The surface covered by the binder combines a few strands, which carry tyrosines and other uncharged side chains, with loops that mix acidic, basic and aromatic residues. It belongs to a putative ubiquitinyl hydrolase 1 from Rosoideae incertae sedis, and the binder is a nanobody of 126 residues. None of these binders has been made or tested; all structures and binding effects are predictions.

The target, possibly one domain of the protein: MEKKEEDDLVSGTFTWKIKKFSNLNGDEFYSDIFVVGGFKWRVLLYPKGNKGKTFISMYLDVADSSTLPFGWTRYAQFSFTLVNQLDRILSKTEDTEHEFNANECDWGFTKFMPASEIHDLSKGYLVNDTCLVEANVSVRKRVILKS

The starting nanobody: EVQLVESGGGLVQPGGSLRLSCAASGRPLSRYDMAWFRQAPGQEREFVAGITRSGGTTLYADSVRGRFTNSRDNSKNTLYLQMNSLRAEDTAVYYCAAIRGGRHVNIADEEWYHYWGQGTLVTVSS

Predicted complex (target, then binder):
């Protein structure tokens, strides 16, 4: 009898401080790698949205997916919080869960926040051109290999 | 990141056929929901056909159902659009697009796609 996944979850938090946010040139950016439950993760950010439409996208990525054994899977629950640096109560949080695997080694939120909202300095998400993203990850301890 | 390049467009008479290709590099196509969109001069870009990453649910716009077939060949990392019984109204630049997975993905909505090819022109004219 397998244990329930909630009982086996290991949690961790990572904060990504993104300086010079307005200078991000390109479509996608990765955070530093961080470890939760002994597993390597990173956050993927699309700061400009798709072709002038105008959502920031964020995804959790299994950072070493190309080196993992054939048939690997990894269950995690996670959230991203875009921190409101003027008033933390106004921070925006989205959460989800996913069974990560070689074909779906990242998961997340394509429409996390309108880009116009983050660039509006009165809203409090950018301070000194710096954005703060908190990732909370809860991952199942047991690695399941499928043949 | 995945890179997409369309090919196979050209000039064809009404009633003719063309097959478009979308060659992917950088990552396997099997990791993405994929779609074809098209944009005629002076029009907004519209959904044509989509195929899920999980193996074969294919959606078609009503205007192309029964005439177009969306398929992929994972061994060649290529998506195909077979277009039969072409009409003047099918004249457009055709784009291949890919979605990264996530909560609430809508494969028929162009706003969900981060990866796009540069397009290939199909002209249907006598």
């Amino acid at each position: 009898m397998e244990k329930k996944e909630e009982d086996d979850l290991v949690s961790g938090t990572f904060t990504w401080k993104i300086k010079k946010f307005s200078n991000l040139n390109g479509d996608e950016f990765y955070s530093d790698i961080f470890v939760v439950g002994g597993f390597k993760w990173r956050v993927l950010l699309y700061p400009k949205g798709n072709k002038g439409k105008t959502f920031i996208s964020m995804y959790l990525d299994v950072a070493d997916s190309s080196t993992l054994p054939f048939g690997w899977t990894r269950y995690a629950q996670f959230s991203f919080t875009l921190v409101n640096q003027l008033d933390r109560i106004l921070s925006k949080t989205e959460d989800t869960e996913h069974e990560f695997n070689a074909n779906e080694c990242d998961w997340g939120f394509t429409k996390f926040m309108p880009a116009s909202e983050i660039h509006d300095l009165s809203k409090g998400y950018l301070v000194n051109d710096t954005c703060l993203v908190e990732a909370n990850v809860s991952v199942r301890k047991r690695v399941i290999l499928k043949s | 990141e995945v890179q997409l390049v369309e090919s196979g467009g050209g000039l064809v008479q009404p009633g003719g056929s063309l097959r478009l290709s979308c060659a992917a590099s950088g990552r396997p196509l099997s990791r993405y929901d994929m779609a074809w969109f098209r944009q005629a001069p002076g029009q907004e870009r519209e959904f044509v056909a989509g195929i899920t990453r999980s193996g074969g649910t294919t959606l078609y716009a009503d205007s192309v159902r029964g005439r177009f077939t969306n398929s992929r060949d994972n061994s060649k990392n290529t998506l195909y659009l077979q277009m039969n019984s072409l009409r003047a109204e099918d004249t457009a630049v055709y784009y291949c697009a890919a979605i990264r997975g996530g909560r609430h993905v809508n494969i028929a909505d162009e706003e969900w796609y981060h990866y796009w090819g540069q397009g290939t022109l199909v002209t249907v004219s006598s």

Numbering runs sequentially along each chain, with no antibody scheme. Each step makes substitutions in the template, meaning the best design so far.

Q: In the binder's CDR3 loop, G101 grazes target Y59, D106, W107 and G108, while D109 grazes target K111. What happens to binding if we go with G101→R and D109→P?

A: Predicted binding gets weaker, and the template stays. The variant cannot be placed reliably on the target. Arginine may crowd the site, or proline may distort the loop, but the two effects cannot be separated.

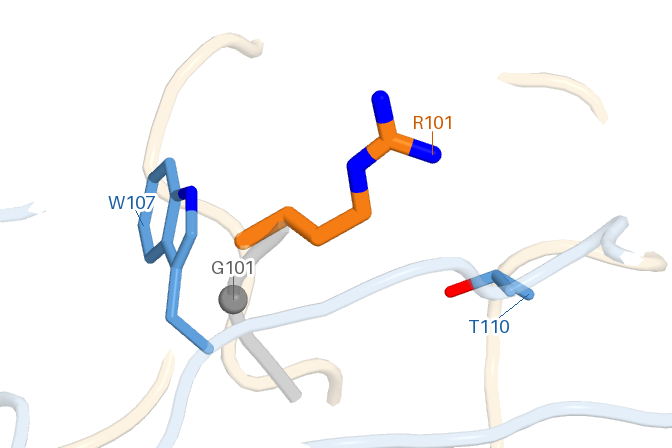
G101→R overlaid on the earlier pose near target W107 and T110, with the old residue gray, the new one orange and the target's residues blue. Throughout, dashed lines are the polar contacts of just the one model drawn; the text counts only contacts that most of the models share.

Q: Binder R100, in CDR3, forms salt bridges with target E28 and D106, hydrogen-bonds to Y46 and rests against L44 and Y59. How would you characterise the outcome of R100→E?

A: Impaired binding is predicted, so the substitution is dropped. No trustworthy pose emerges, though a negative charge would plausibly be repelled by the two target acids.

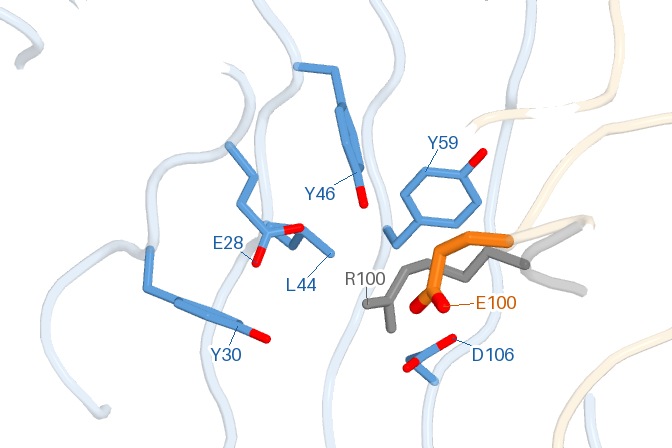
R100→E overlaid on the earlier pose, with target E28, L44, Y46, Y59 and D106.

Q: Binder R103, also in CDR3, pairs with target E94, hydrogen-bonds to the backbones of D95 and G108, and lies against T96 and F109. Does R103→V raise, lower or preserve binding?

A: It raises predicted binding, and V103 enters the template. Valine gives up target E94 and D95, keeps the backbone bond to G108 and nestles among T96, W107 and F109. A compact hydrophobic group probably suits this aromatic patch. Elsewhere, binder R53 shifts its salt bridge from target E104 to D106.

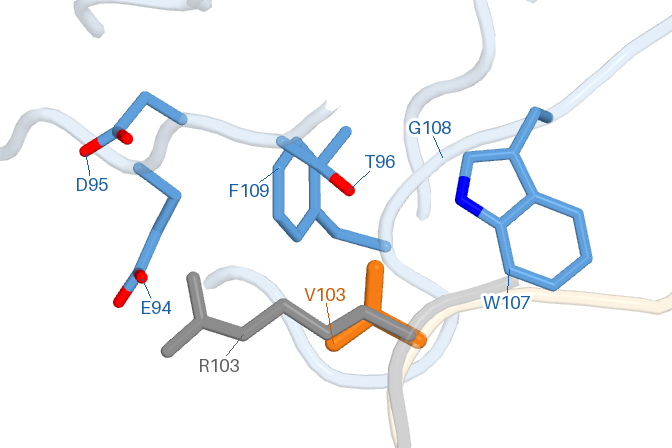
R103→V with target E94, D95, T96, W107, G108 and F109.

Q: In CDR3, binder H104 has no lasting contact, and E111 forms a salt bridge with target K111. What happens if we go with H104→G and E111→D?

A: Modelled binding improves, and both are carried forward. Binder D111 now pairs with target K53, and its backbone bonds to target N50. Binder G104 has no steady partner, and V103 loses contact with target W107. The new pairing or a more flexible loop could be responsible.

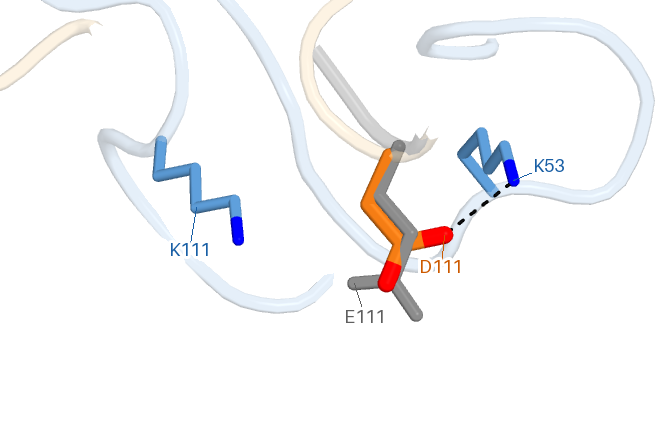
E111→D with target K53 and K111.

Q: Binder G102 brushes target W107 and G108. Further along CDR3, W112 leans on target T110 and K111, with a backbone hydrogen bond to N50. How would you characterise G102→D with W112→Q?

A: Severely impaired binding is predicted, and neither is kept. With no dependable pose, the cause is uncertain: aspartate may not fit where glycine sits, or glutamine may be a poor replacement for an aromatic ring.

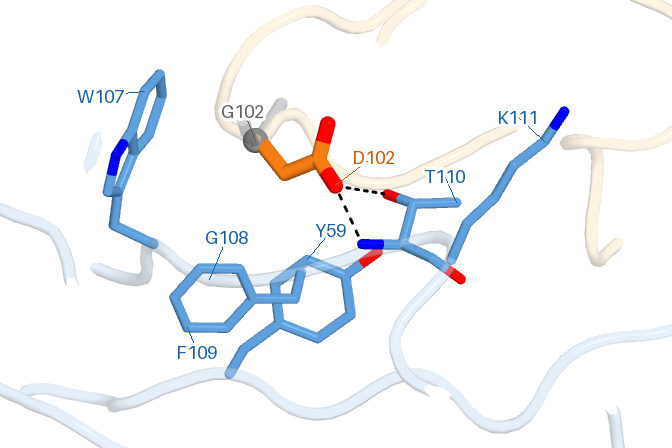
G102→D with target Y59, W107, G108 and F109.

Q: Binder R27, in CDR1, pairs with target E28 and hydrogen-bonds to Y30. Binder G101 still skims target Y59, D106, W107 and G108. Do R27→K and G101→D raise, lower or preserve binding?

A: They roughly preserve predicted binding, and the template stays. Lysine keeps the salt bridge but loses the hydrogen bond, while aspartate settles against target W107. Binder position 101 apparently has room for a small side chain, at least in this pairing.

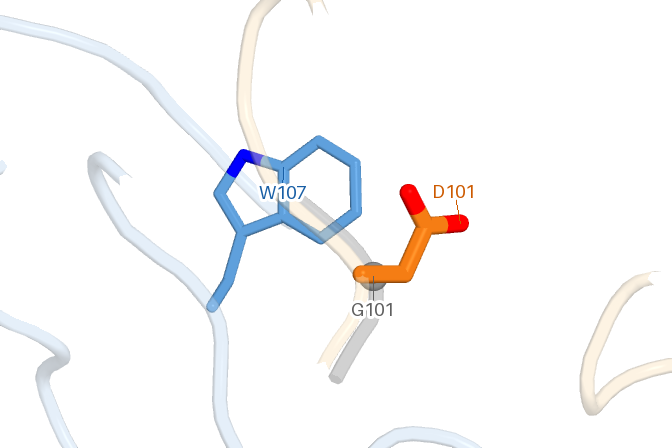
G101→D beside target W107.

Q: Binder G55, in CDR2, makes no steady contact with the target. What happens if we go with G55→D?

A: Computed binding improves, and D55 joins the template. Aspartate has no steady partner either, so the contacts do not explain the gain.

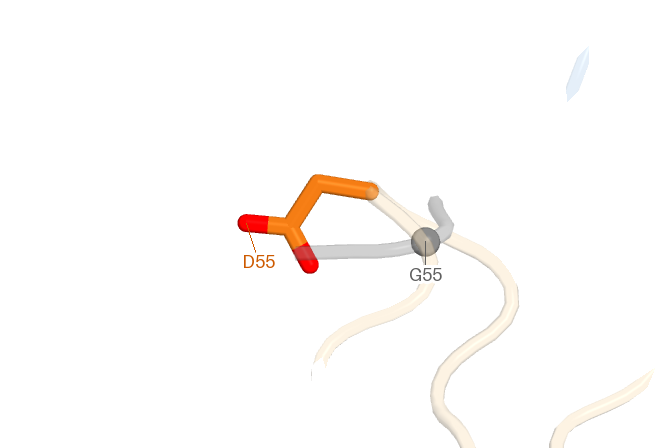
G55→D, with the old binder overlaid on the new pose and no target residue near enough to draw.

Q: Next door, binder S54 rests against target E104. How would you characterise the outcome of S54→F?

A: Predicted binding is impaired, so serine stays. Phenylalanine touches the same glutamate and gains no other partner. A bulky nonpolar ring is probably a poorer neighbour for that charge than a small hydroxyl.

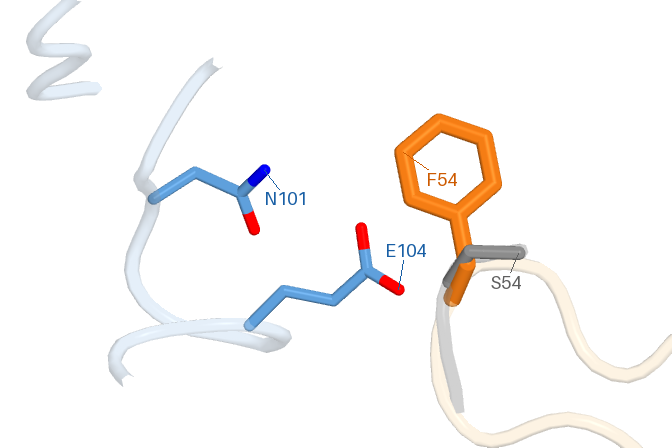
S54→F with target N101 and E104.

Q: Binder R53, in CDR2, lies along target E104 and holds D106 through a salt bridge and a hydrogen bond to its backbone. Does R53→H raise, lower or preserve binding?

A: It lowers modelled binding and is dropped. Histidine touches and hydrogen-bonds to target E104 but loses both links to D106, probably because it is shorter and mostly uncharged.

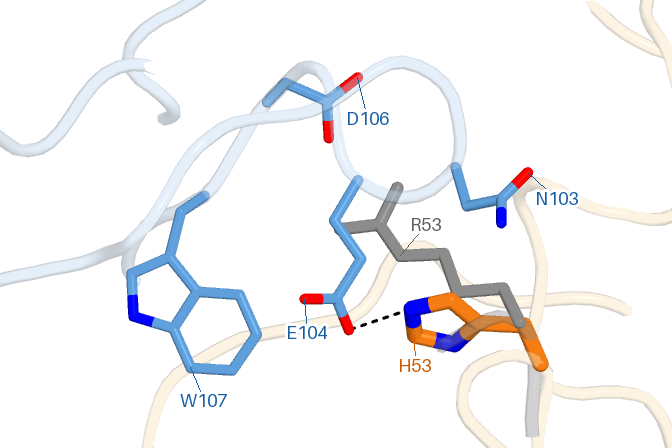
R53→H with target N103, E104, D106 and W107.

Q: Binder R31, in CDR1, touches target C105, while R100 still bridges target E28 and D106. What happens if we go with R31→V and R100→H?

A: Predicted binding gets much weaker, and the template stands. Valine only grazes target A102, N103 and C105. Histidine sits against target L44 and Y59 and hydrogen-bonds to Y46 and D106, but both salt bridges vanish. Removing two positive charges near an acidic surface may be costly, though neither substitution can be blamed alone.

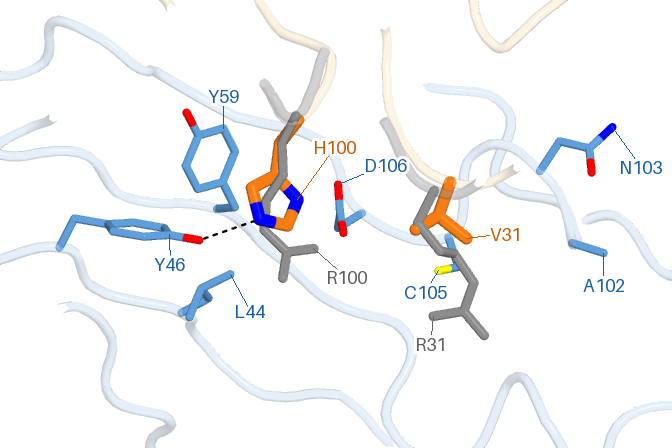
R100→H and R31→V with target L44, Y46, Y59, N103, C105 and D106.

Q: Binder R31 therefore still rests on target C105. How would you characterise R31→Y on its own?

A: Essentially unchanged binding is predicted, and the template keeps arginine. Tyrosine finds no steady partner, while binder E1 picks up contacts with target D27. The contact with target C105 seems dispensable here.

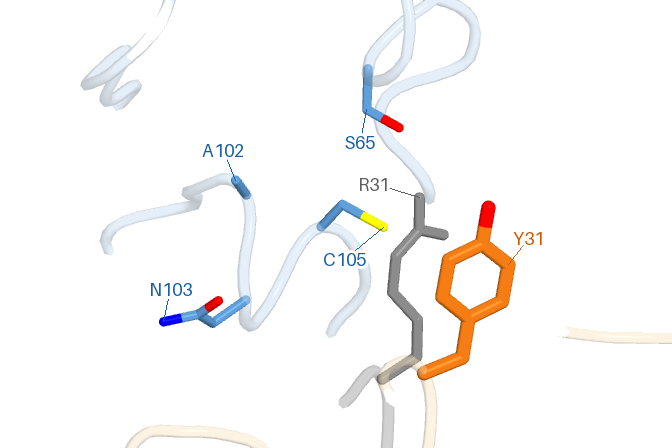
R31→Y with target S65, A102, N103 and C105.

Q: Binder R100 engages target E28, L44, Y46, Y59 and D106, and binder W112 meets target N50, T110 and K111. Do R100→V and W112→Y raise, lower or preserve binding?

A: They roughly preserve computed binding and are not adopted. Valine touches only target Y59 and D106, and tyrosine still covers T110 and K111. Meanwhile, binder R31 gains salt bridges with target D61 and D106, which may compensate for the missing arginine.

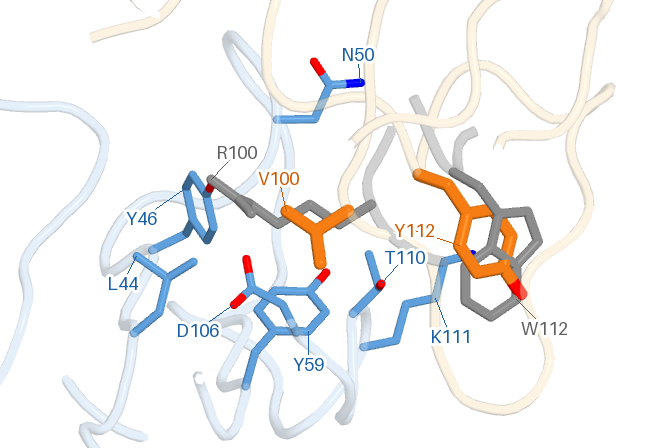
R100→V and W112→Y with target N50, Y59, D106, T110 and K111.

Q: Binder W112 lies on target T110 and K111, its backbone bonded to N50. What happens if we go with W112→Y alone?

A: Nothing really; predicted binding is roughly unchanged, and tryptophan stays. Tyrosine loses the backbone bond but keeps the packing, so either ring seems adequate. This also suggests that R100→V is close to neutral in the previous step.

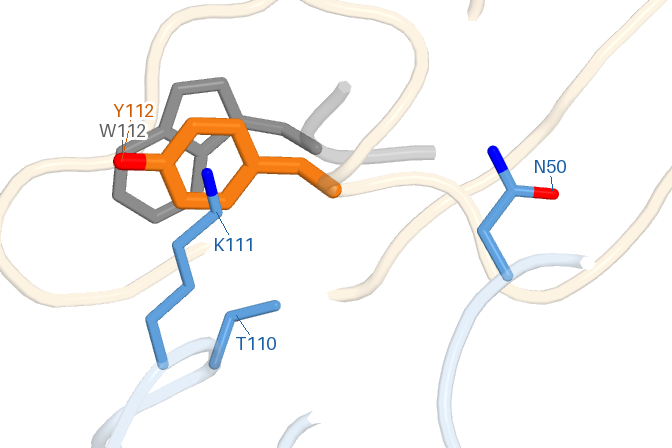
W112→Y with target N50, T110 and K111.

Q: Binder V103 sits against target T96 and F109 and bonds backbone to backbone with G108. How would you characterise V103→A?

A: Modelled binding is impaired, so valine remains. Alanine keeps the backbone bond and touches target F109 but no longer reaches T96. A single methyl group probably fills too little of the space.

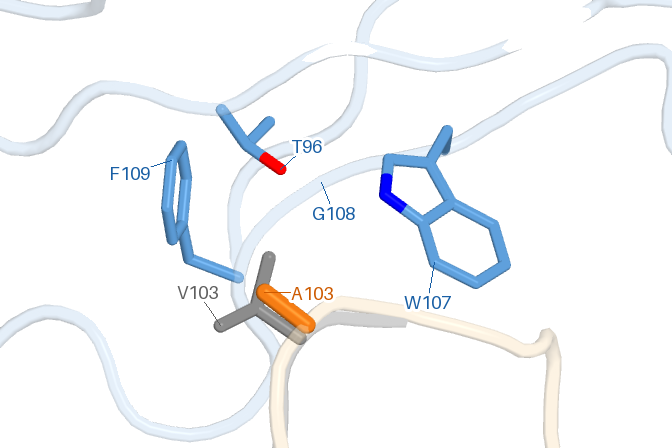
V103→A with target T96, W107, G108 and F109.

Q: Binder R53 and R100 both form salt bridges with target D106, and R100 also pairs with target E28. Do R53→K and R100→Y raise, lower or preserve binding?

A: They lower predicted binding sharply and are discarded. Lysine pairs with target E104 instead. Tyrosine lies against target L44, Y59 and D106, hydrogen-bonding to the last. Neither forms a salt bridge with that aspartate, a plausible cause, but this step cannot apportion the loss.

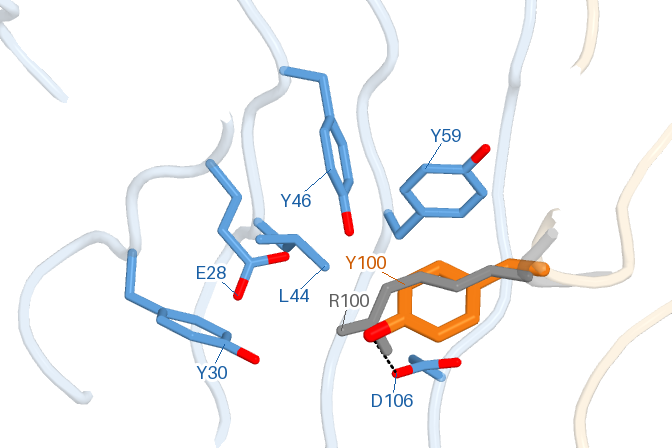
R100→Y with target E28, L44, Y46, Y59 and D106.

Q: Binder R53 touches target E104 and grips both the side chain and backbone of D106. What happens if we go with R53→K alone?

A: Predicted binding gets much weaker, and arginine stays. Lysine again trades target D106 for E104. Positive charge alone seems insufficient, perhaps because arginine's broad tip can donate hydrogen bonds to side chain and backbone together. This substitution could account for the previous step's loss, leaving the effect of R100→Y unknown.

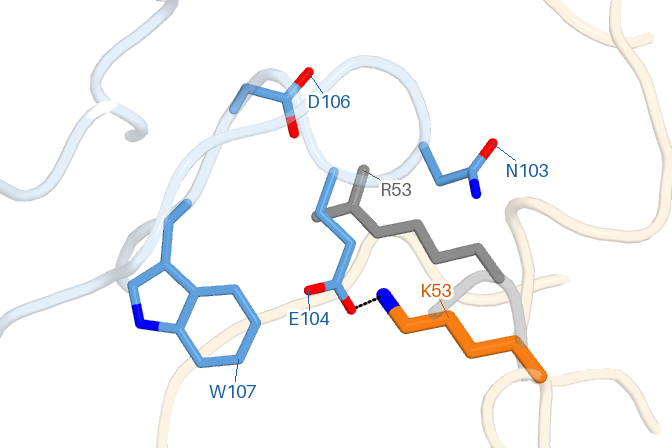
R53→K with target N103, E104, D106 and W107.

Q: Binder S30, in CDR1, makes only glancing contact with target N103. How would you characterise S30→G?

A: Computed binding is about the same, and the template is unchanged. Glycine brushes the same residue, suggesting that the serine hydroxyl contributes little.

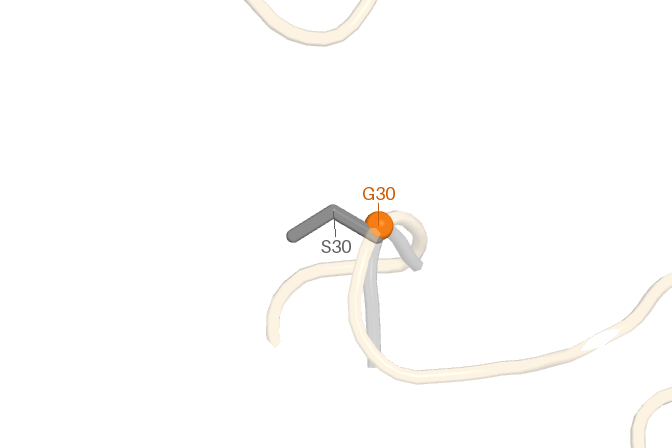
S30→G, with no target residue near enough to draw.

The best design overall is the template that carries G55→D, R103→V, H104→G and E111→D. It is predicted to bind far better than the starting nanobody, with moderate confidence in the modelled interface.

Its sequence: EVQLVESGGGLVQPGGSLRLSCAASGRPLSRYDMAWFRQAPGQEREFVAGITRSDGTTLYADSVRGRFTNSRDNSKNTLYLQMNSLRAEDTAVYYCAAIRGGVGVNIADEDWYHYWGQGTLVTVSS

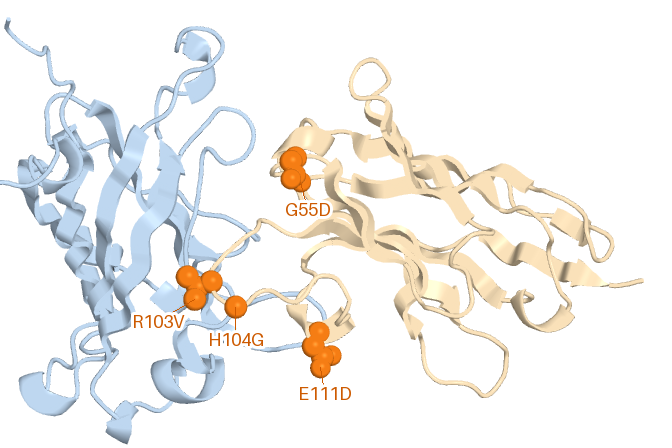
The final complex, with the target pale blue, the binder pale orange and side chains that differ from the start as orange spheres.

For this target, the predictions favor an interface carried by CDR3 and supported by arginine at binder position 53, which holds target D106 as neither histidine nor lysine does. At binder 103 they favor a compact hydrophobic side chain large enough to reach target T96 and F109, with valine ahead of arginine and alanine. Arginine at binder 100 suits the target acids E28 and D106, although valine is tolerated in a design where binder R31 takes over the bridge to D106. At binder 112, either tryptophan or tyrosine covers target T110 and K111.

The predictions also favor binder D111 together with G104, and D55 for reasons the contacts do not reveal. Binder H114, Y115 and W116 extend the interface across target E28, Y46, K51 and S57, but no step probes them. Binder positions 27, 30 and 31 appear to allow some variation.

The changes to avoid, by these predictions, are replacing binder R53, putting an acid at 100 and placing a bulky ring at 54. The pairs G101→R with D109→P, G102→D with W112→Q, and R31→V with R100→H are also disfavored, though the responsible member of each remains unresolved.